# Reading a minibinder's interface with a response regulator

A tyrosine on one of the target's helices offers a binder a broad aromatic ring, with a glycine and a short strand nearby. The target is a LytR/AlgR family response regulator transcription factor from Paenibacillus, and the binder is a 90-residue miniprotein.

Target sequence: MAICINNPALSKEISNRLRQCCFPNGIQVSITYHNENSLLREMSSGKYDLIFLHVNIPRQQALQIVEKSNVNVIFVCTCLTVSFYSDLGAFDNVIFLKEPSIKDNICVLVNETLRLKSIREREVLLIKNQHGIFKVRLCDILFLENHDKSIHIHTQTEAITSFSTMKEYECKLVNHGFYRCHTSYIVNTNYIASIQANVLSLINNQTIPISRYRKKGLLETYSFHGVM

Starting binder: MLEIEVISVRELGDLLFVTARAAARNVPKARRFLRSLQDELGAAAIQPRVLRPDGDDSPPPGAGEPSDPAAKERVEARVRAFVERERRRQ

Here is the predicted structure of the unmutated complex.
């Protein structure tokens, strides 16, 4: 877990309370303290399960952290302002926790957030090809591509070939945040960085075309930072 | 055509979990509005979950009925007022 809070007393209260929480399955709490710049440098490494911020953080840095985060960002606050709701309230990875309520609620909130992450990490796809059977977590898949008469399933580190069809994968993945945005592409909408006119960009800078008549369905499926 | 259906309101301690259903284009707006109710509902935190039309509701383990038996009706009334106000602006 990462804590990026400039108030030392509050930061210590949060960390002490988190260490007292009972987490299932023998989960150990590891806490790293950051300023905003060090957090932005390290958060893409994927080593954090949860990020804590205070609402007094500069608004632009808060937006950068939330937009780049694949995990929940908990904002600790005394009072919520209309501008914070307007800027951040639409994101699916944002939670506002009231400061007076930390003592009684932080453990329950964190346990629920970790439970949802654990459920998503157990979902896998079994891929059969000429080289054997491969097990790939759905959360590791960026997109599927039909190329050279076979399906290529792209993760952040590798591509795995499959002789299944795009239609079969479209049906298997429809309820897992994937969308067939083009006749030759299925994307994991959780990894979309931007959508423009007739293309989308993934977090790895890969660009993928969008068929004109499929764009409505993409926008209906698209959940900004929906890895929670 | 803004439509938001409130499915459930659940509590776990002082945490409030509000599940609603909306078309994908309206999900961010619905989520933002449901979060804006946090202070009014007296919640320590609110987790809105806005489902697509075919999405399943999977409530958190241990979350139960709210201590206010009218909580869902209050959220529904606020959602209806919000939807009507947004339609009149269009």

That tyrosine is Y85, and the binder's first helix lies against it. Every structure and binding effect here is computed, so however believable, none has been measured. Substitutions always change the binder, and the residues they contact belong to the target. Each variant is compared with the reference, the best design so far.

## S36→V/A45→V

Binder S36, in the first helix, grazes target Y85, while A45, in the third strand, rests against L97. Is S36→V/A45→V predicted to be harmful or helpful?

Very harmful, apparently. The variant has no reliable bound arrangement. Valine branches close to the backbone and may crowd either site, but the two substitutions cannot be separated.

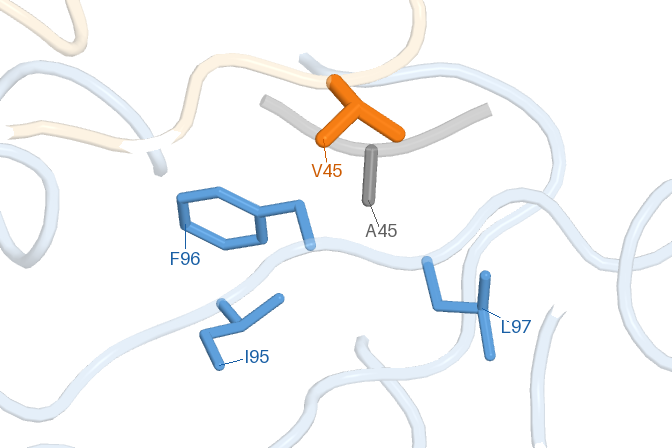
A45→V, overlaid on the earlier pose beside target I95, F96 and L97, with the old side chain gray, the new one orange and target residues blue. Each close-up shows one of several predicted models, with close polar atoms joined by dashes; the discussion ignores those that don't recur across predictions.

## D14→R/A45→V

Binder D14, in a loop, hydrogen-bonds through its backbone to target N105, and A45 contacts L97. Rank D14→R/A45→V against the reference: which should bind more strongly?

The reference is predicted to, by far. Again no dependable pose emerges. The shared A45→V suggests that space beside L97 is tight, though it is never tested alone.

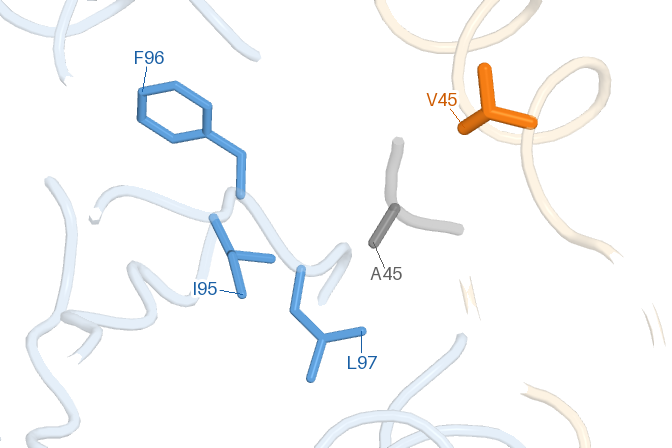
A45→V, overlaid on the earlier pose near target I95, F96 and L97.

## A44→E/P59→D

Binder A44, in a loop, forms a backbone-to-backbone hydrogen bond with target K98 and touches N105. P59, in another loop, has no lasting contact. What is the verdict on A44→E/P59→D: tighter, looser or the same?

Much looser, by prediction, with no trustworthy pose. A long, charged side chain may fit poorly where the backbones meet, although losing the proline could also matter.

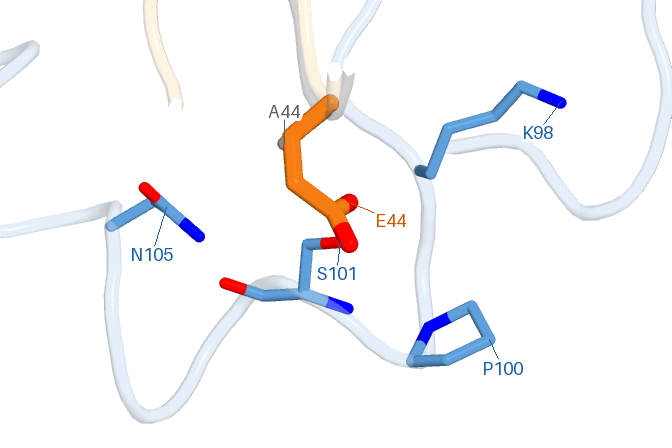
A44→E, overlaid on the earlier pose among target K98, P100, S101 and N105.

## D14→G/P59→L

Binder D14 has its backbone bond to target N105, and P59 has no regular partner. Assume D14→G/P59→L is introduced. Is binding predicted to drop?

No, it is predicted to stay level. G14 only brushes N105, but the backbone of binder G13 takes over the bond, perhaps offsetting contacts lost by L15 and A45. L59 stays clear of the target. The reference is kept.

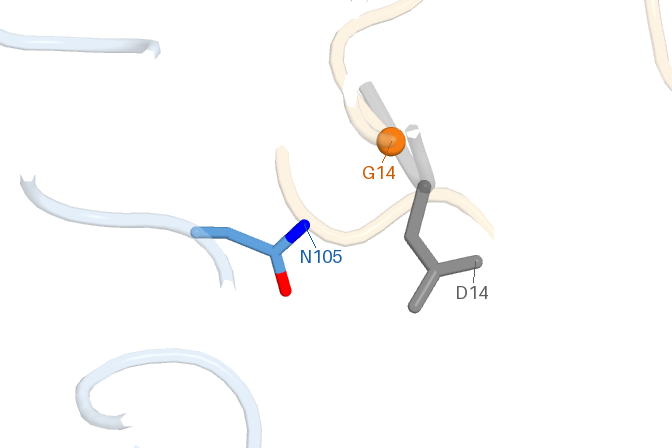
D14→G beside target N105.

## R35→H/Q38→A

In the binder's first helix, R35 lies against target Y85, G89, V94 and F96 and hydrogen-bonds to the backbone of G89, F91 and V94. Q38 bonds to the F96 backbone. Does R35→H/Q38→A harm or help the modelled binding?

It helps, apparently, and this variant becomes the reference. H35 retains Y85, G89, F96 and the V94 bond, while A38 skims K98. The binder shifts, bringing its F17 against L116 and its A43 backbone into a bond with K98. A compact ring may suit this aromatic patch, though either substitution could be responsible.

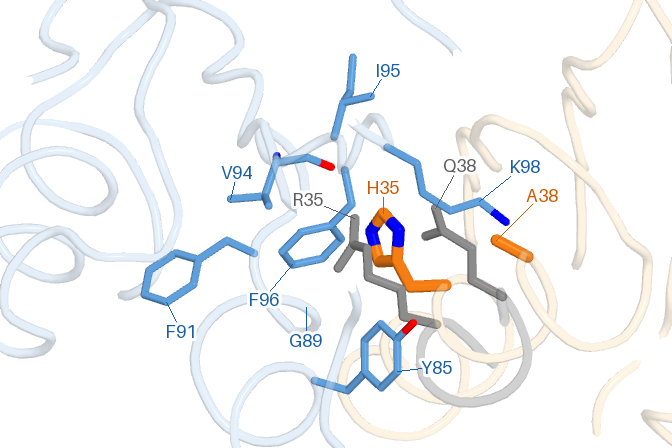
R35→H/Q38→A near target Y85, G89, V94, F96 and K98.

## L15→G/R31→N/Q47→H

Binder L15, in the second strand, covers target N105, V108 and L109. R31, in the first helix, touches A90, F91 and D92 and bonds to the A90 backbone. Q47, in the third strand, meets I95 and hydrogen-bonds to T113. Which ranks higher, L15→G/R31→N/Q47→H or the reference?

The reference has far stronger predicted binding. G15 loses its contacts, N31 keeps only A90, and H47 touches I95 and L109. The pose moves, and binder R10 loses its salt bridge to E112. Stripping away leucine's hydrophobic surface and arginine's reach plausibly contributes.

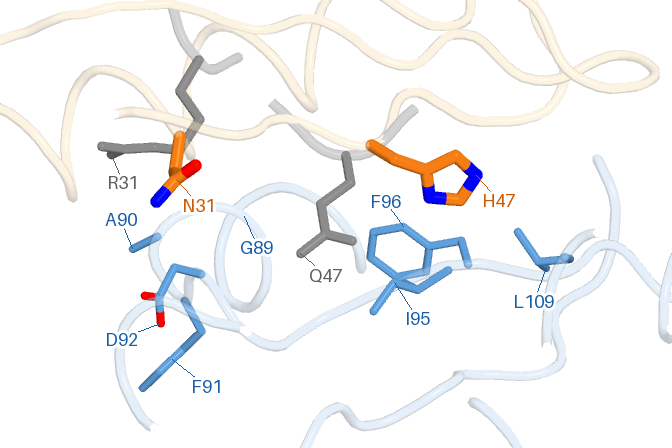
R31→N/Q47→H with target A90, F91, D92, I95 and L109.

## L12→N/Q47→H/R52→Q

Binder L12, in the first strand, touches target V108 and E112, and Q47 meets I95 and T113. Loop residue R52 has hydrogen bonds and close contacts among V174, N175, T221 and Y222. Is L12→N/Q47→H/R52→Q expected to bind more tightly, more loosely or the same?

The same is predicted, so the reference stands. N12 keeps V108, H47 touches I95 and L116, and Q52 disengages. R52's network thus seems dispensable, and H47 alone is unlikely to explain the previous drop.

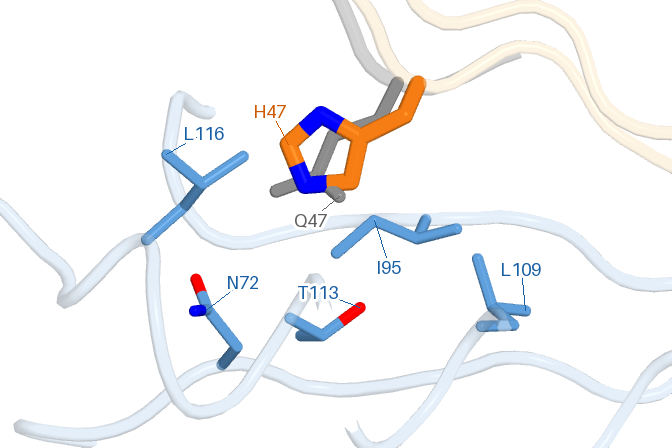
Q47→H near target I95, L109, T113 and L116.

## Q47→V/E65→D

Binder Q47 contacts target I95 and T113, while loop residue E65 forms a salt bridge with R115. Suppose Q47→V/E65→D is made. Does predicted binding fall?

No, it is predicted to rise, and both substitutions are carried forward. V47 keeps I95 without the T113 bond. D65 keeps the salt bridge, though it nears the like-charged E112 as the pose shifts. Valine favors strands and suits a hydrophobic neighbor, which may help, but the contacts do not settle the cause.

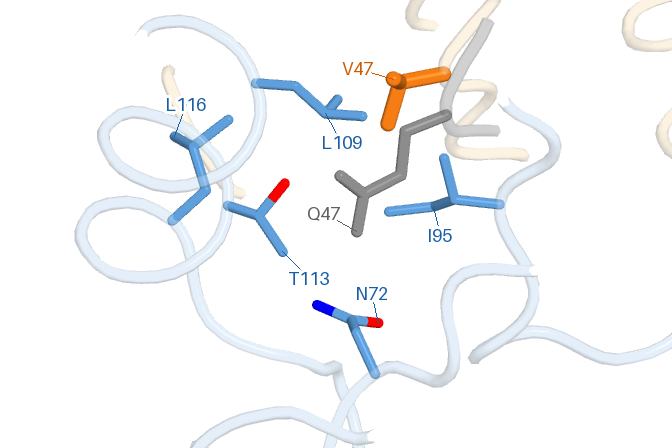
Q47→V near target I95, L109, T113 and L116.

## L12→M/D39→Y

Binder L12 sits against target V108 and E112, and D39, in the first helix, forms a salt bridge with K98. Is L12→M/D39→Y harmful or helpful in the model?

Neither, apparently, and the reference stays. M12 preserves leucine's contacts, while Y39 only grazes L80 and K98. The salt bridge seems not to be essential here.

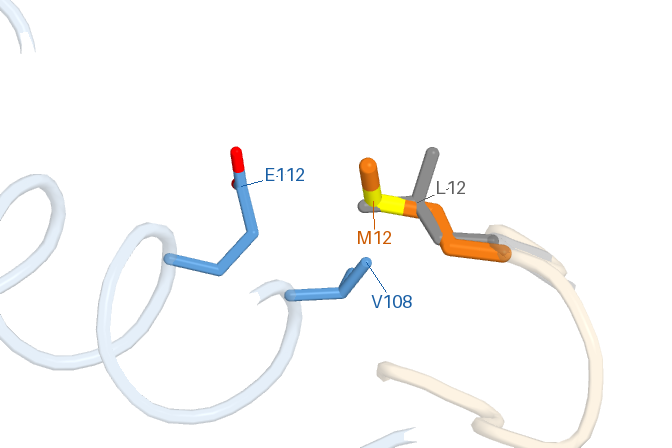
L12→M beside target V108 and E112.

## L12→E/P28→K

Binder L12 contacts target V108 and E112, and P28, in the first helix, touches A90. Set L12→E/P28→K against the reference: which is expected to bind more strongly?

Neither; the predictions look equivalent, and nothing is adopted. E12 just brushes V108, and K28 still meets A90. Position 12 appears permissive, having accepted polar, hydrophobic and acidic replacements.

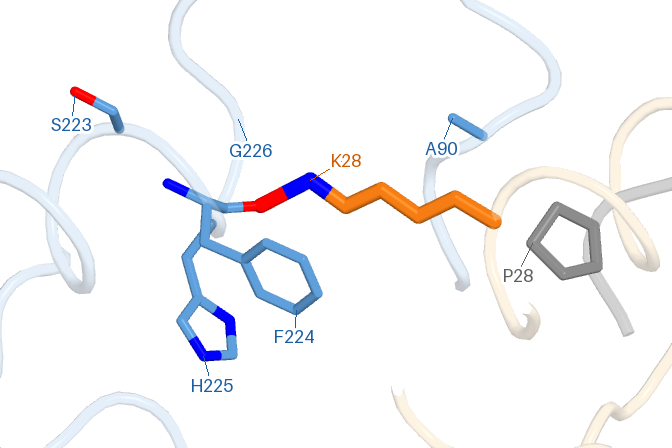
P28→K with target A90, S223, F224 and H225.

## R10→N/R31→P

Binder R10, in the first strand, forms a salt bridge with target E112 despite the nearby positive R115. R31 bonds to the A90 backbone and touches F91 and D92. Your verdict on R10→N/R31→P: tighter, looser or unchanged?

Far looser, as modelled. In a shifted pose, N10 bonds to N105 instead, and P31 touches A90, F91 and D92 without the hydrogen bond. Losing the charge pair may hurt, as may placing proline in a helix.

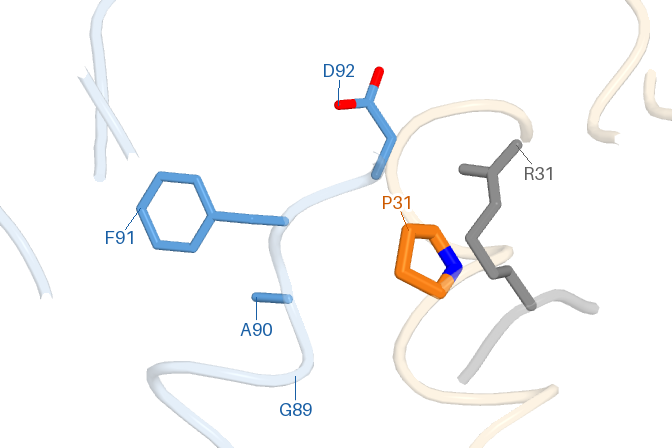
R31→P near target G89, A90, F91 and D92, with the old binder overlaid on the new pose.

## P28→K/R49→Q/E73→A

Binder P28 touches target A90. R49, in the third strand, lies near the like-charged R122, and E73, in the second helix, has no lasting contact. If P28→K/R49→Q/E73→A is introduced, is binding predicted to drop?

No, it is predicted to strengthen, giving a new reference. With the binder repositioned, K28 also reaches E220 and Y222 and bonds to the backbone of L219 and Y222. Q49 skims R120, and A73 stays out of contact. Since K28 brought no gain alongside L12→E, its new reach may depend on its companions, perhaps through relief of the repulsion from R122.

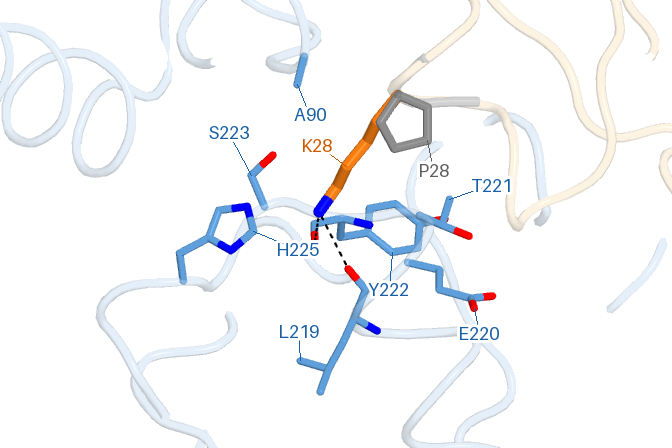
P28→K with target A90, L219, E220 and Y222, with the old binder overlaid on the new pose.

## A43→Q/A44→D/G55→L

Binder loop residues A43 and A44 both bond through their backbones to target K98, and A44 touches N105. G55, in another loop, grazes C171, V174 and N175. Would A43→Q/A44→D/G55→L harm or help predicted binding?

Harm, apparently, so it is set aside. D44 bonds to S101 and N105, but the backbone bonds to K98 disappear, L55 makes no lasting contact and the binder moves. As with A44→E, a larger acidic residue may disturb the close backbone approach, though neither is tested alone.

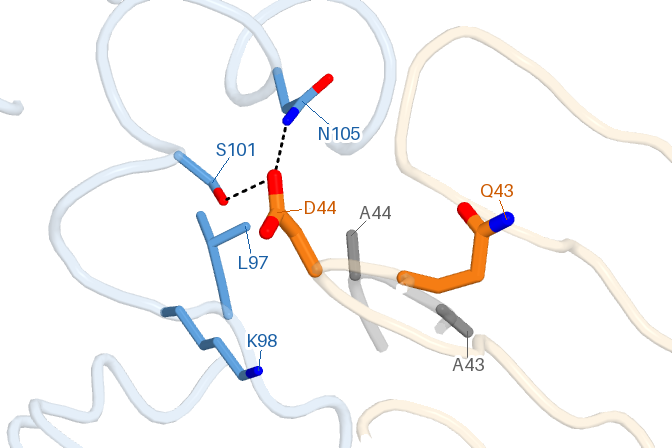
A43→Q/A44→D near target L97, K98, S101 and N105.

## R10→H/D39→E

Binder R10 pairs with target E112. D39 pairs with K98 and now also touches L80 and bonds to its backbone. Between R10→H/D39→E and the reference, which should bind more strongly?

The reference is predicted to. H10 loses contact and E39 merely brushes K98, so both salt bridges go. Because D39→Y was tolerated earlier, position 10 is the likelier cause, although D39 has since gained contacts.

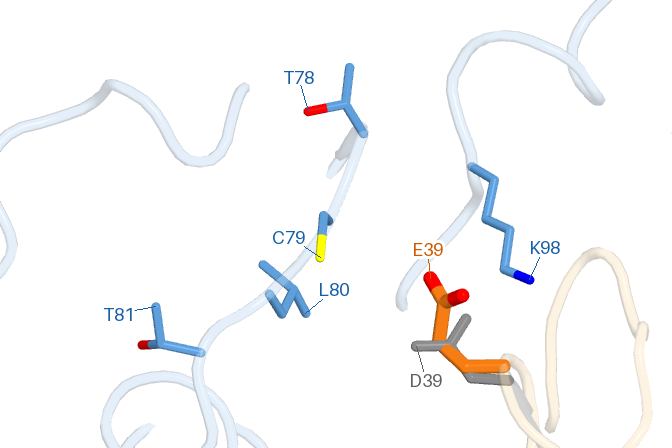
D39→E near target L80, T81 and K98.

## R10→K/A24→G

Binder R10 bridges to target E112, and loop residue A24 lightly touches E220 and T221. Does R10→K/A24→G come out tighter, looser or the same?

The same, by prediction, and the reference remains. K10 preserves the salt bridge, and G24 adds a backbone bond to T221. Together with the asparagine and histidine variants, this suggests that a long, positive side chain matters at position 10.

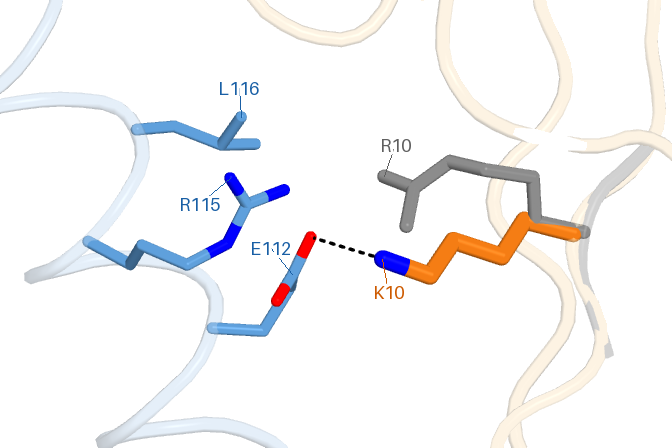
R10→K beside target E112, R115 and L116.

## What this target wants from a binder

The best design carries R35→H/Q38→A, Q47→V/E65→D and P28→K/R49→Q/E73→A. It is predicted to bind far better than the start, with a confidently modelled interface.

Final binder: MLEIEVISVRELGDLLFVTARAAARNVKKARRFLHSLADELGAAAIVPQVLRPDGDDSPPPGAGDPSDPAAKARVEARVRAFVERERRRQ

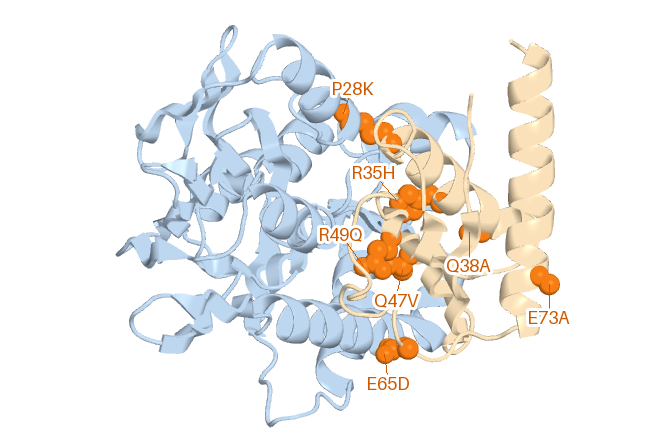
The final complex, with the target pale blue, the binder pale orange and side chains that differ from the start as orange spheres.

The predictions favor a binder helix laid across target Y85, G89 and A90, with R31 and R32 in contact and a compact H35 reaching F96. Binder K28 extends this surface toward target L219 and Y222. They also favor small residues at binder positions 43 to 45, close to target L97 and K98, and valine at 47 against I95.

Along the target helix from N105 to L116, they favor hydrophobic binder residues at 15 and 17, arginine or lysine at 10 for E112, and an acid at 65 for R115. Binder position 12 is forgiving.

Since every substitution came with others, the cautions are inferences: avoid enlarging binder positions 44 and 45, removing the charge at 10, trimming L15 to glycine, replacing R31 with asparagine or proline, or placing a positive charge beside target R122.